Biochemist: The target is a transposase family protein from Bullifex porci, possibly just one domain, and our binder is a 74-residue minibinder.

Target sequence: MFRKLLNVNTAIFTNMRIETNEKGVSCIYVEAKINKKQANRCPICGRKCPGYEKGSNKVRRWRALDIGELILFIETSQARIYCNDYGVQYPSVPWAYEGSRFTKEFDMTVAWLACQLSKKAVAEFLRIDWETVGRCIARARMILSLT

Starting binder: SIDDFIEELIEFIEENGMDVEDFEELFEELKETDNPLEQFKIFASHISDDPRFTPEQKAQLIQKFFNFLIEHYN

What is the site like?

Structural biologist: It includes strands around target residues 12–30 and a loop at 64–70, with many hydrophobic side chains. The starting binder has no reliable pose. All structures here are computed, and every verdict on binding is a prediction from a modeled interface, not a measurement.

Biochemist: Would you expect the substitution S48D, in the binder's third helix, to help it engage the target?

Structural biologist: No, predicted engagement seems unaffected. D48 rests against target L70, a hydrophobic partner with little to offer a carboxylate. The starting design remains the baseline.

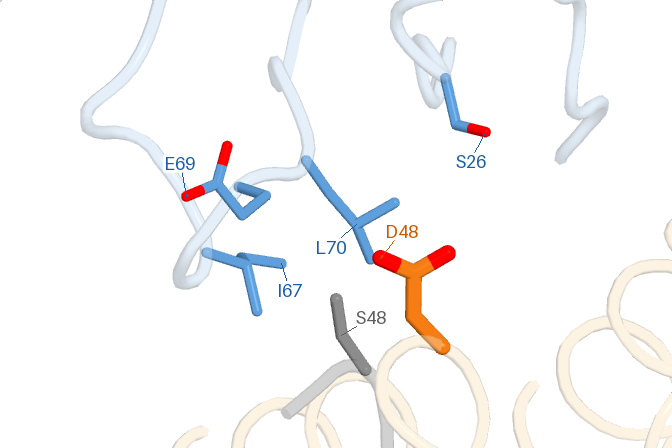
S48D near target I67, E69 and L70, with the old side chain gray, the new one orange and target residues blue. Here and below, any dashes link polar atoms that lie close in one sampled model; the description keeps to bonds found in a majority of the models.

Biochemist: How does a variant with F40Y in helix 3, plus F66L and I70V in helix 4, compare?

Structural biologist: It probably underperforms the baseline and is dropped. Neither design docks convincingly, so contacts cannot explain the difference.

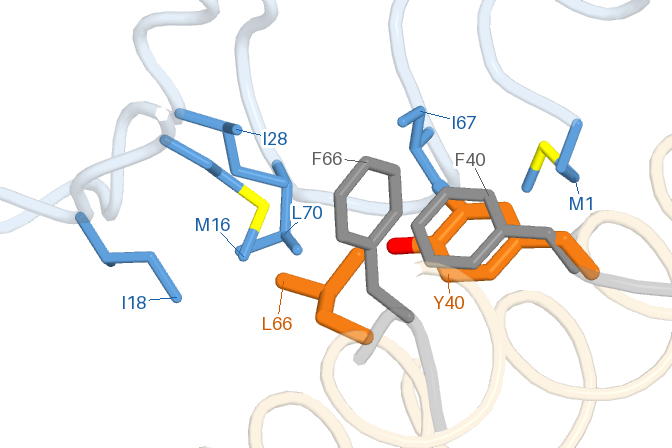
F40Y and F66L near target M16, I28 and I67, with the old binder laid onto the new pose.

Biochemist: Do K41R and S45T in helix 3, with P55K in helix 4, push affinity up or down?

Structural biologist: Up, in the prediction, making this the baseline. A pose emerges with light contacts: R41 near target D66, I67 and E105, T45 near I67 and G68, and K55 near T20, G24 and S26. Arginine may suit that acidic neighborhood, and removing proline may steady the helix, but the credit cannot be divided.

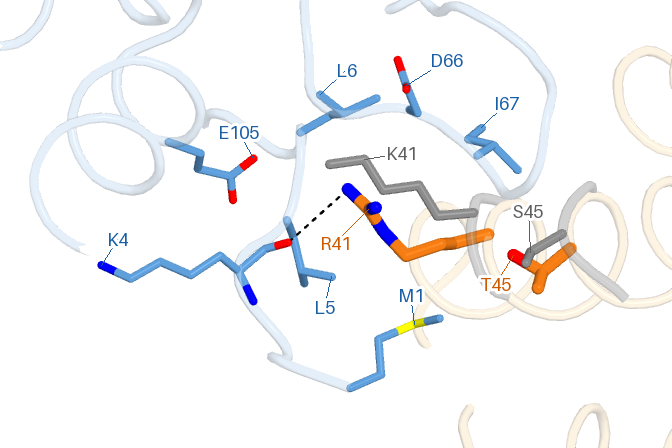
K41R and S45T near target L6, D66, I67 and E105.

Biochemist: Should N35S in a loop, E38L in helix 3 and A59S in helix 4 help?

Structural biologist: No, they should hinder engagement severely, so the baseline stays. Previously E38 formed a salt bridge with target R3, while N35 and A59 grazed target N7 and I18. Now the pose is uncertain. Leucine cannot keep that bridge, though any of these substitutions could contribute.

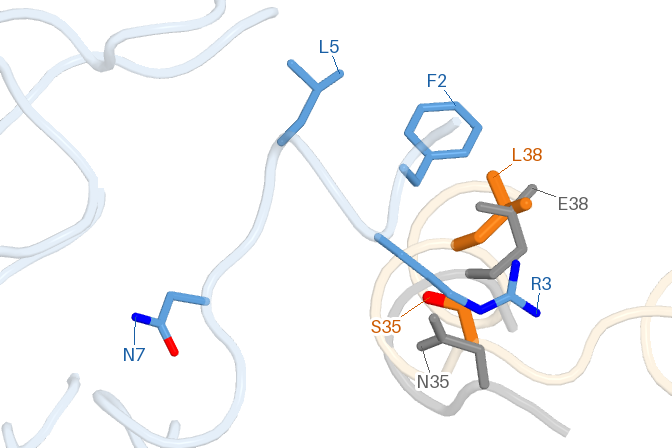
E38L and N35S near target R3, L5 and N7.

Biochemist: Evaluate Q63F, in helix 4, against the baseline.

Structural biologist: It probably falls far short and is discarded. Q63 lay against target M16; with phenylalanine, no dependable pose remains. A rigid ring may be too bulky there.

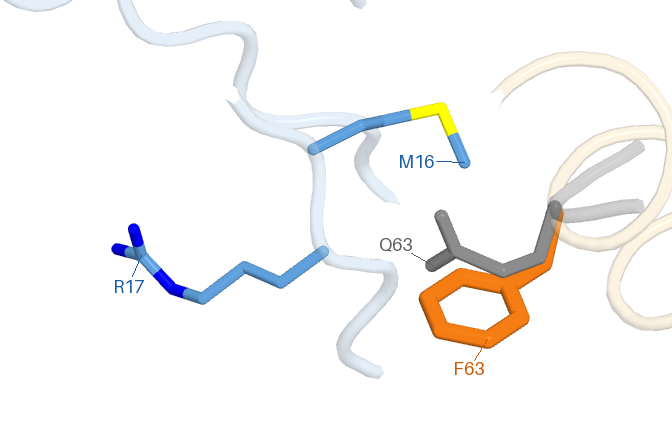
Q63F near target M16 and R17.

Biochemist: Which way does P36F, at the start of helix 3, move affinity?

Structural biologist: Up, by prediction, and it joins the baseline. Proline had no consistent target contact, whereas F36 settles against target F13, plausibly burying more hydrophobic surface.

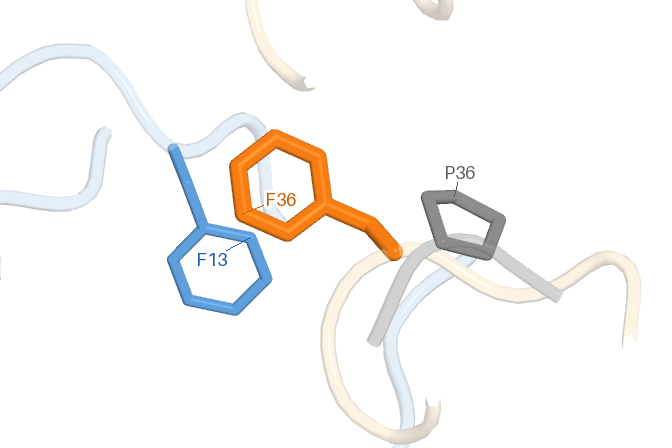
P36F beside target F13.

Biochemist: Would you expect L37W in helix 3, with Q63N and F66V in helix 4, to help?

Structural biologist: No, predicted engagement suffers badly, and we keep the baseline. L37 packed against target L6, V8 and F13, Q63 against M16, and F66 against N15, M16 and V30. The variant has no reliable pose. Tryptophan may crowd its patch while the shorter residues leave gaps.

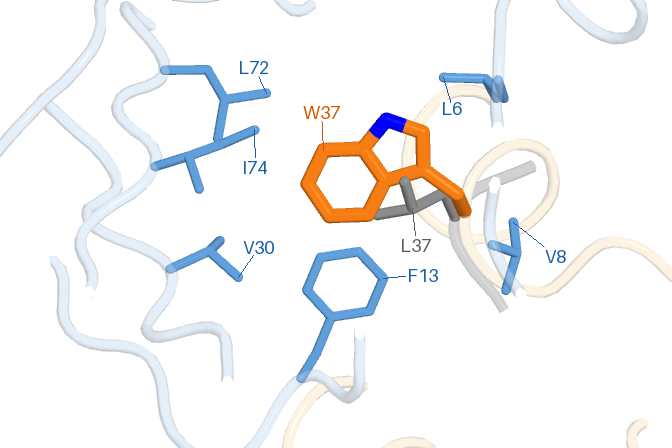
L37W near target L6, V8 and F13.

Biochemist: How does I10K, in helix 1, compare?

Structural biologist: It probably matches the baseline and is not kept. Neither side chain makes steady target contact. Binder R41 gains packing against target L65, without evident benefit.

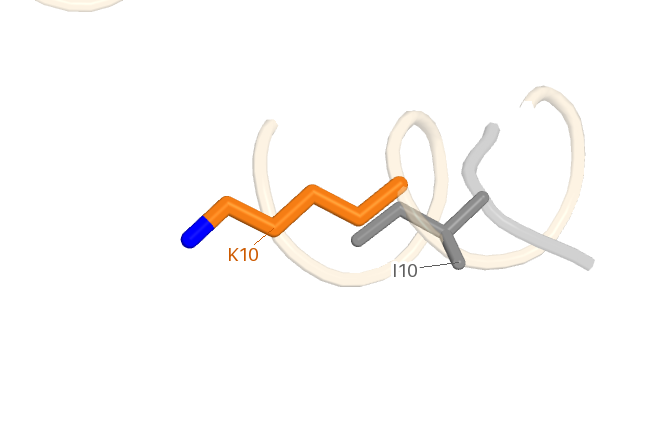
I10K, with no target residue close enough to draw.

Biochemist: What does I70V alone do to affinity?

Structural biologist: Predicted affinity rises, giving a new baseline. Both side chains pack against target T14, but binder F66 now reaches T14 too. Trimming one carbon may let the helix seat better. Its earlier appearance, with other substitutions in an unsettled binder, was a poor guide.

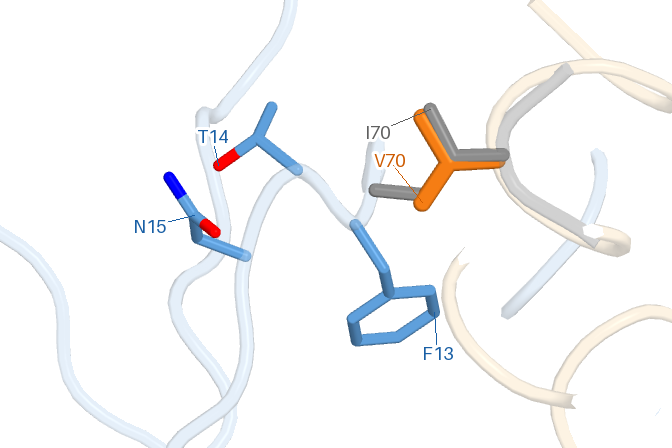
I70V near target F13, T14 and N15.

Biochemist: Should D49L, in helix 3, help?

Structural biologist: No, modeled engagement looks unchanged, so D49 stays. Leucine turns a glancing contact with target G68 into packing, and binder F66 picks up target F13. The contacts do not explain why this brings no gain.

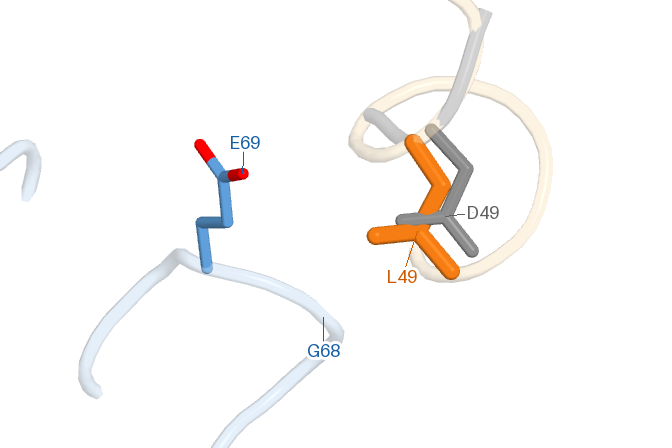
D49L near target G68 and E69.

Biochemist: Evaluate F36W, R41V and V70A together.

Structural biologist: They probably underperform the baseline by a wide margin and are dropped. W36 still meets target F13, but V41 loses arginine's hydrogen bonds to the backbone of target L65 and D66, keeping only I67 packing. A70 no longer holds target T14. Binder F40 and A44 lose target I28 and I67, respectively, and binder D49 approaches the like-charged target E69. New contacts from binder K55 and A59 apparently cannot compensate.

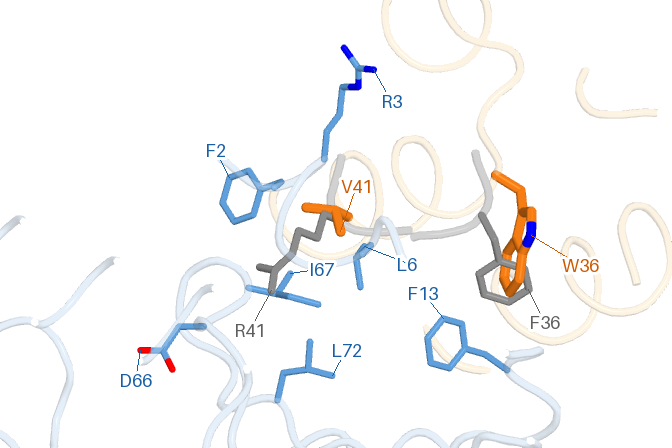
R41V and F36W near target F13, D66 and I67.

Biochemist: Does N35D push affinity up or down?

Structural biologist: Neither direction, the model suggests, so N35 stays. Both residues merely brush target V8, and this loop position seems to tolerate the charge.

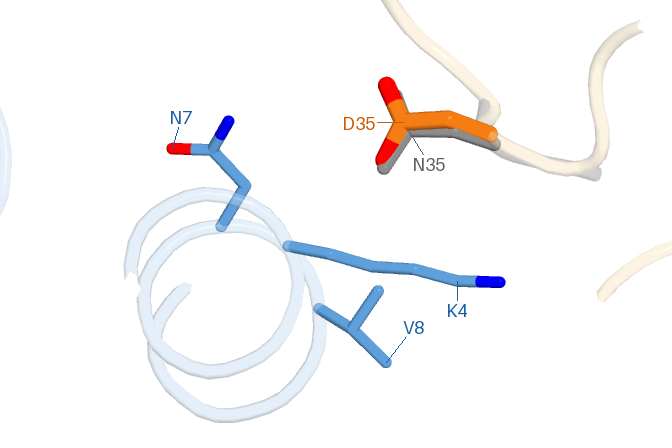
N35D near target K4, N7 and V8.

Biochemist: Would you expect F66H to help?

Structural biologist: No, it should hinder engagement greatly, and F66 stays. Phenylalanine spanned target T14, N15, M16 and V30; with histidine, the pose becomes unreliable. A smaller, polar ring presumably covers that partly hydrophobic surface poorly.

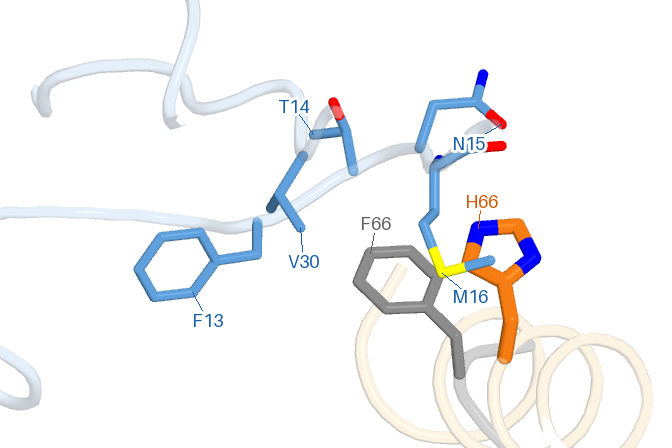
F66H near target T14, N15, M16 and V30, with the variant laid onto the earlier design's pose.

Biochemist: How does E38D compare with the baseline?

Structural biologist: It probably performs alike and is not adopted. E38 by now only skims target K4, and D38 skims target R3. The earlier salt bridge seems dispensable in this pose.

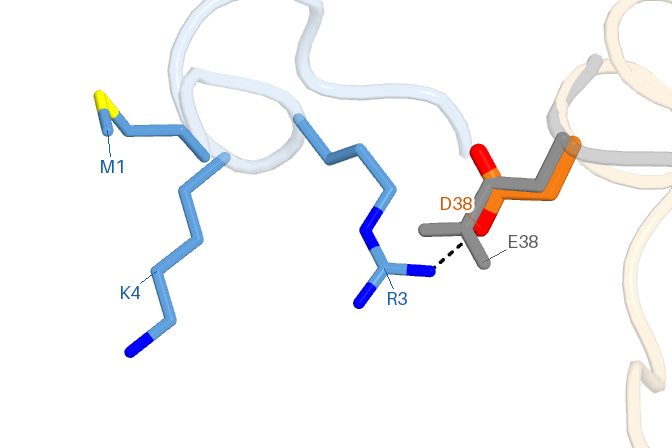
E38D near target R3 and K4.

Biochemist: Where do F27I in helix 2, R52S in a loop and A59E in helix 4 take affinity?

Structural biologist: Up, as predicted, and all are carried forward. A59 scarcely reached target I18; E59 packs against it and hydrogen-bonds to target S26. Binder S48 and I62 lose packing with target L70 and I18, respectively. Positions 27 and 52 have no steady target contact before or after, so E59 is the visible explanation, though it is not isolated.

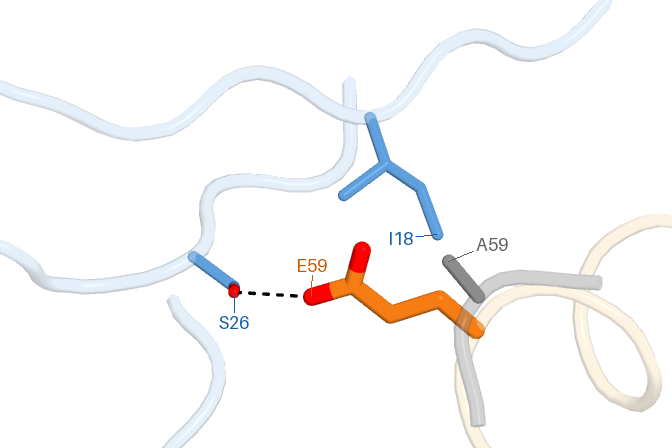
A59E near target I18 and S26.

Biochemist: Should F40M, R41E and Q63V help?

Structural biologist: No, they should hinder engagement strongly, so the baseline stands. F40 covered target M16, I28 and I67, whereas M40 only grazes I67. E41 loses the backbone hydrogen bonds and might be repelled by target D66. V63 packs against target M16 and I18, but binder A44 and I62 lose target I67 and M16, respectively.

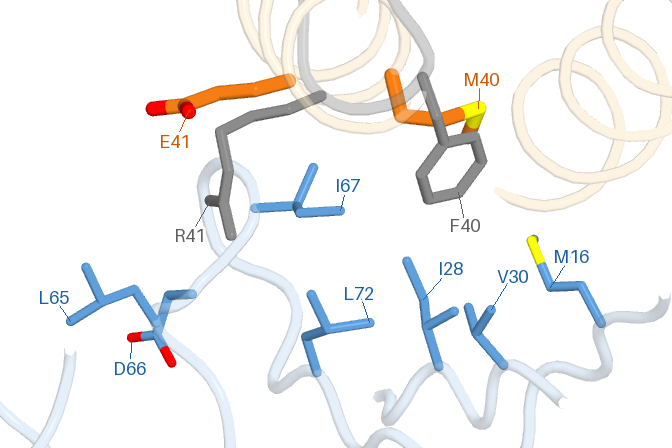
R41E and F40M near target M16, I28, L65, D66 and I67.

Biochemist: Which design is best overall?

Structural biologist: The one carrying F27I, P36F, K41R, S45T, R52S, P55K, A59E and I70V. Its predicted binding is far better than the start's, with a confidently modeled interface.

Final binder: SIDDFIEELIEFIEENGMDVEDFEELIEELKETDNFLEQFRIFATHISDDPSFTKEQKEQLIQKFFNFLVEHYN

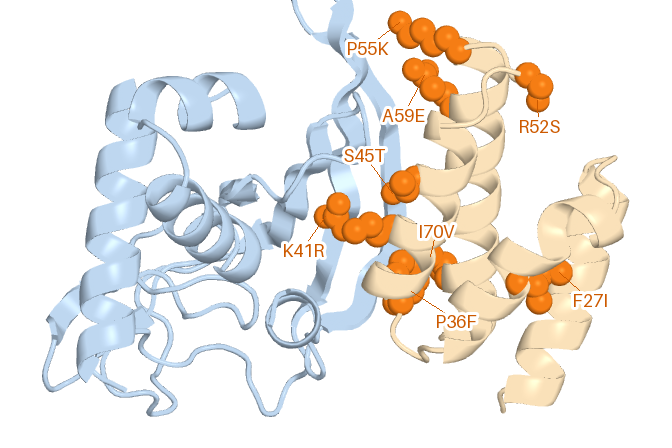
The final complex, with the target pale blue, the binder pale orange and side chains that differ from the start as orange spheres.

Biochemist: So what does this target want from a binder?

Structural biologist: The predictions favor hydrophobic packing from helices 3 and 4. Binder F36 and L37 cover target F13, F40 spans target M16, I28 and I67, and A44 meets I67. Binder I62 and Q63 flank target M16, while F66 covers target residues 13–16 and V30. Valine is preferred over isoleucine at binder position 70.

Hydrogen bonds complete the modeled interface: binder R41 to the backbone of target L65 and D66, E59 to target S26, N35 to target N7, and N74 to the backbone of target F13.

The predictions disfavor phenylalanine at binder position 63 and histidine at 66. Replacing L37, F40 or R41, or shrinking V70, also looks risky, although that evidence comes only from combined substitutions.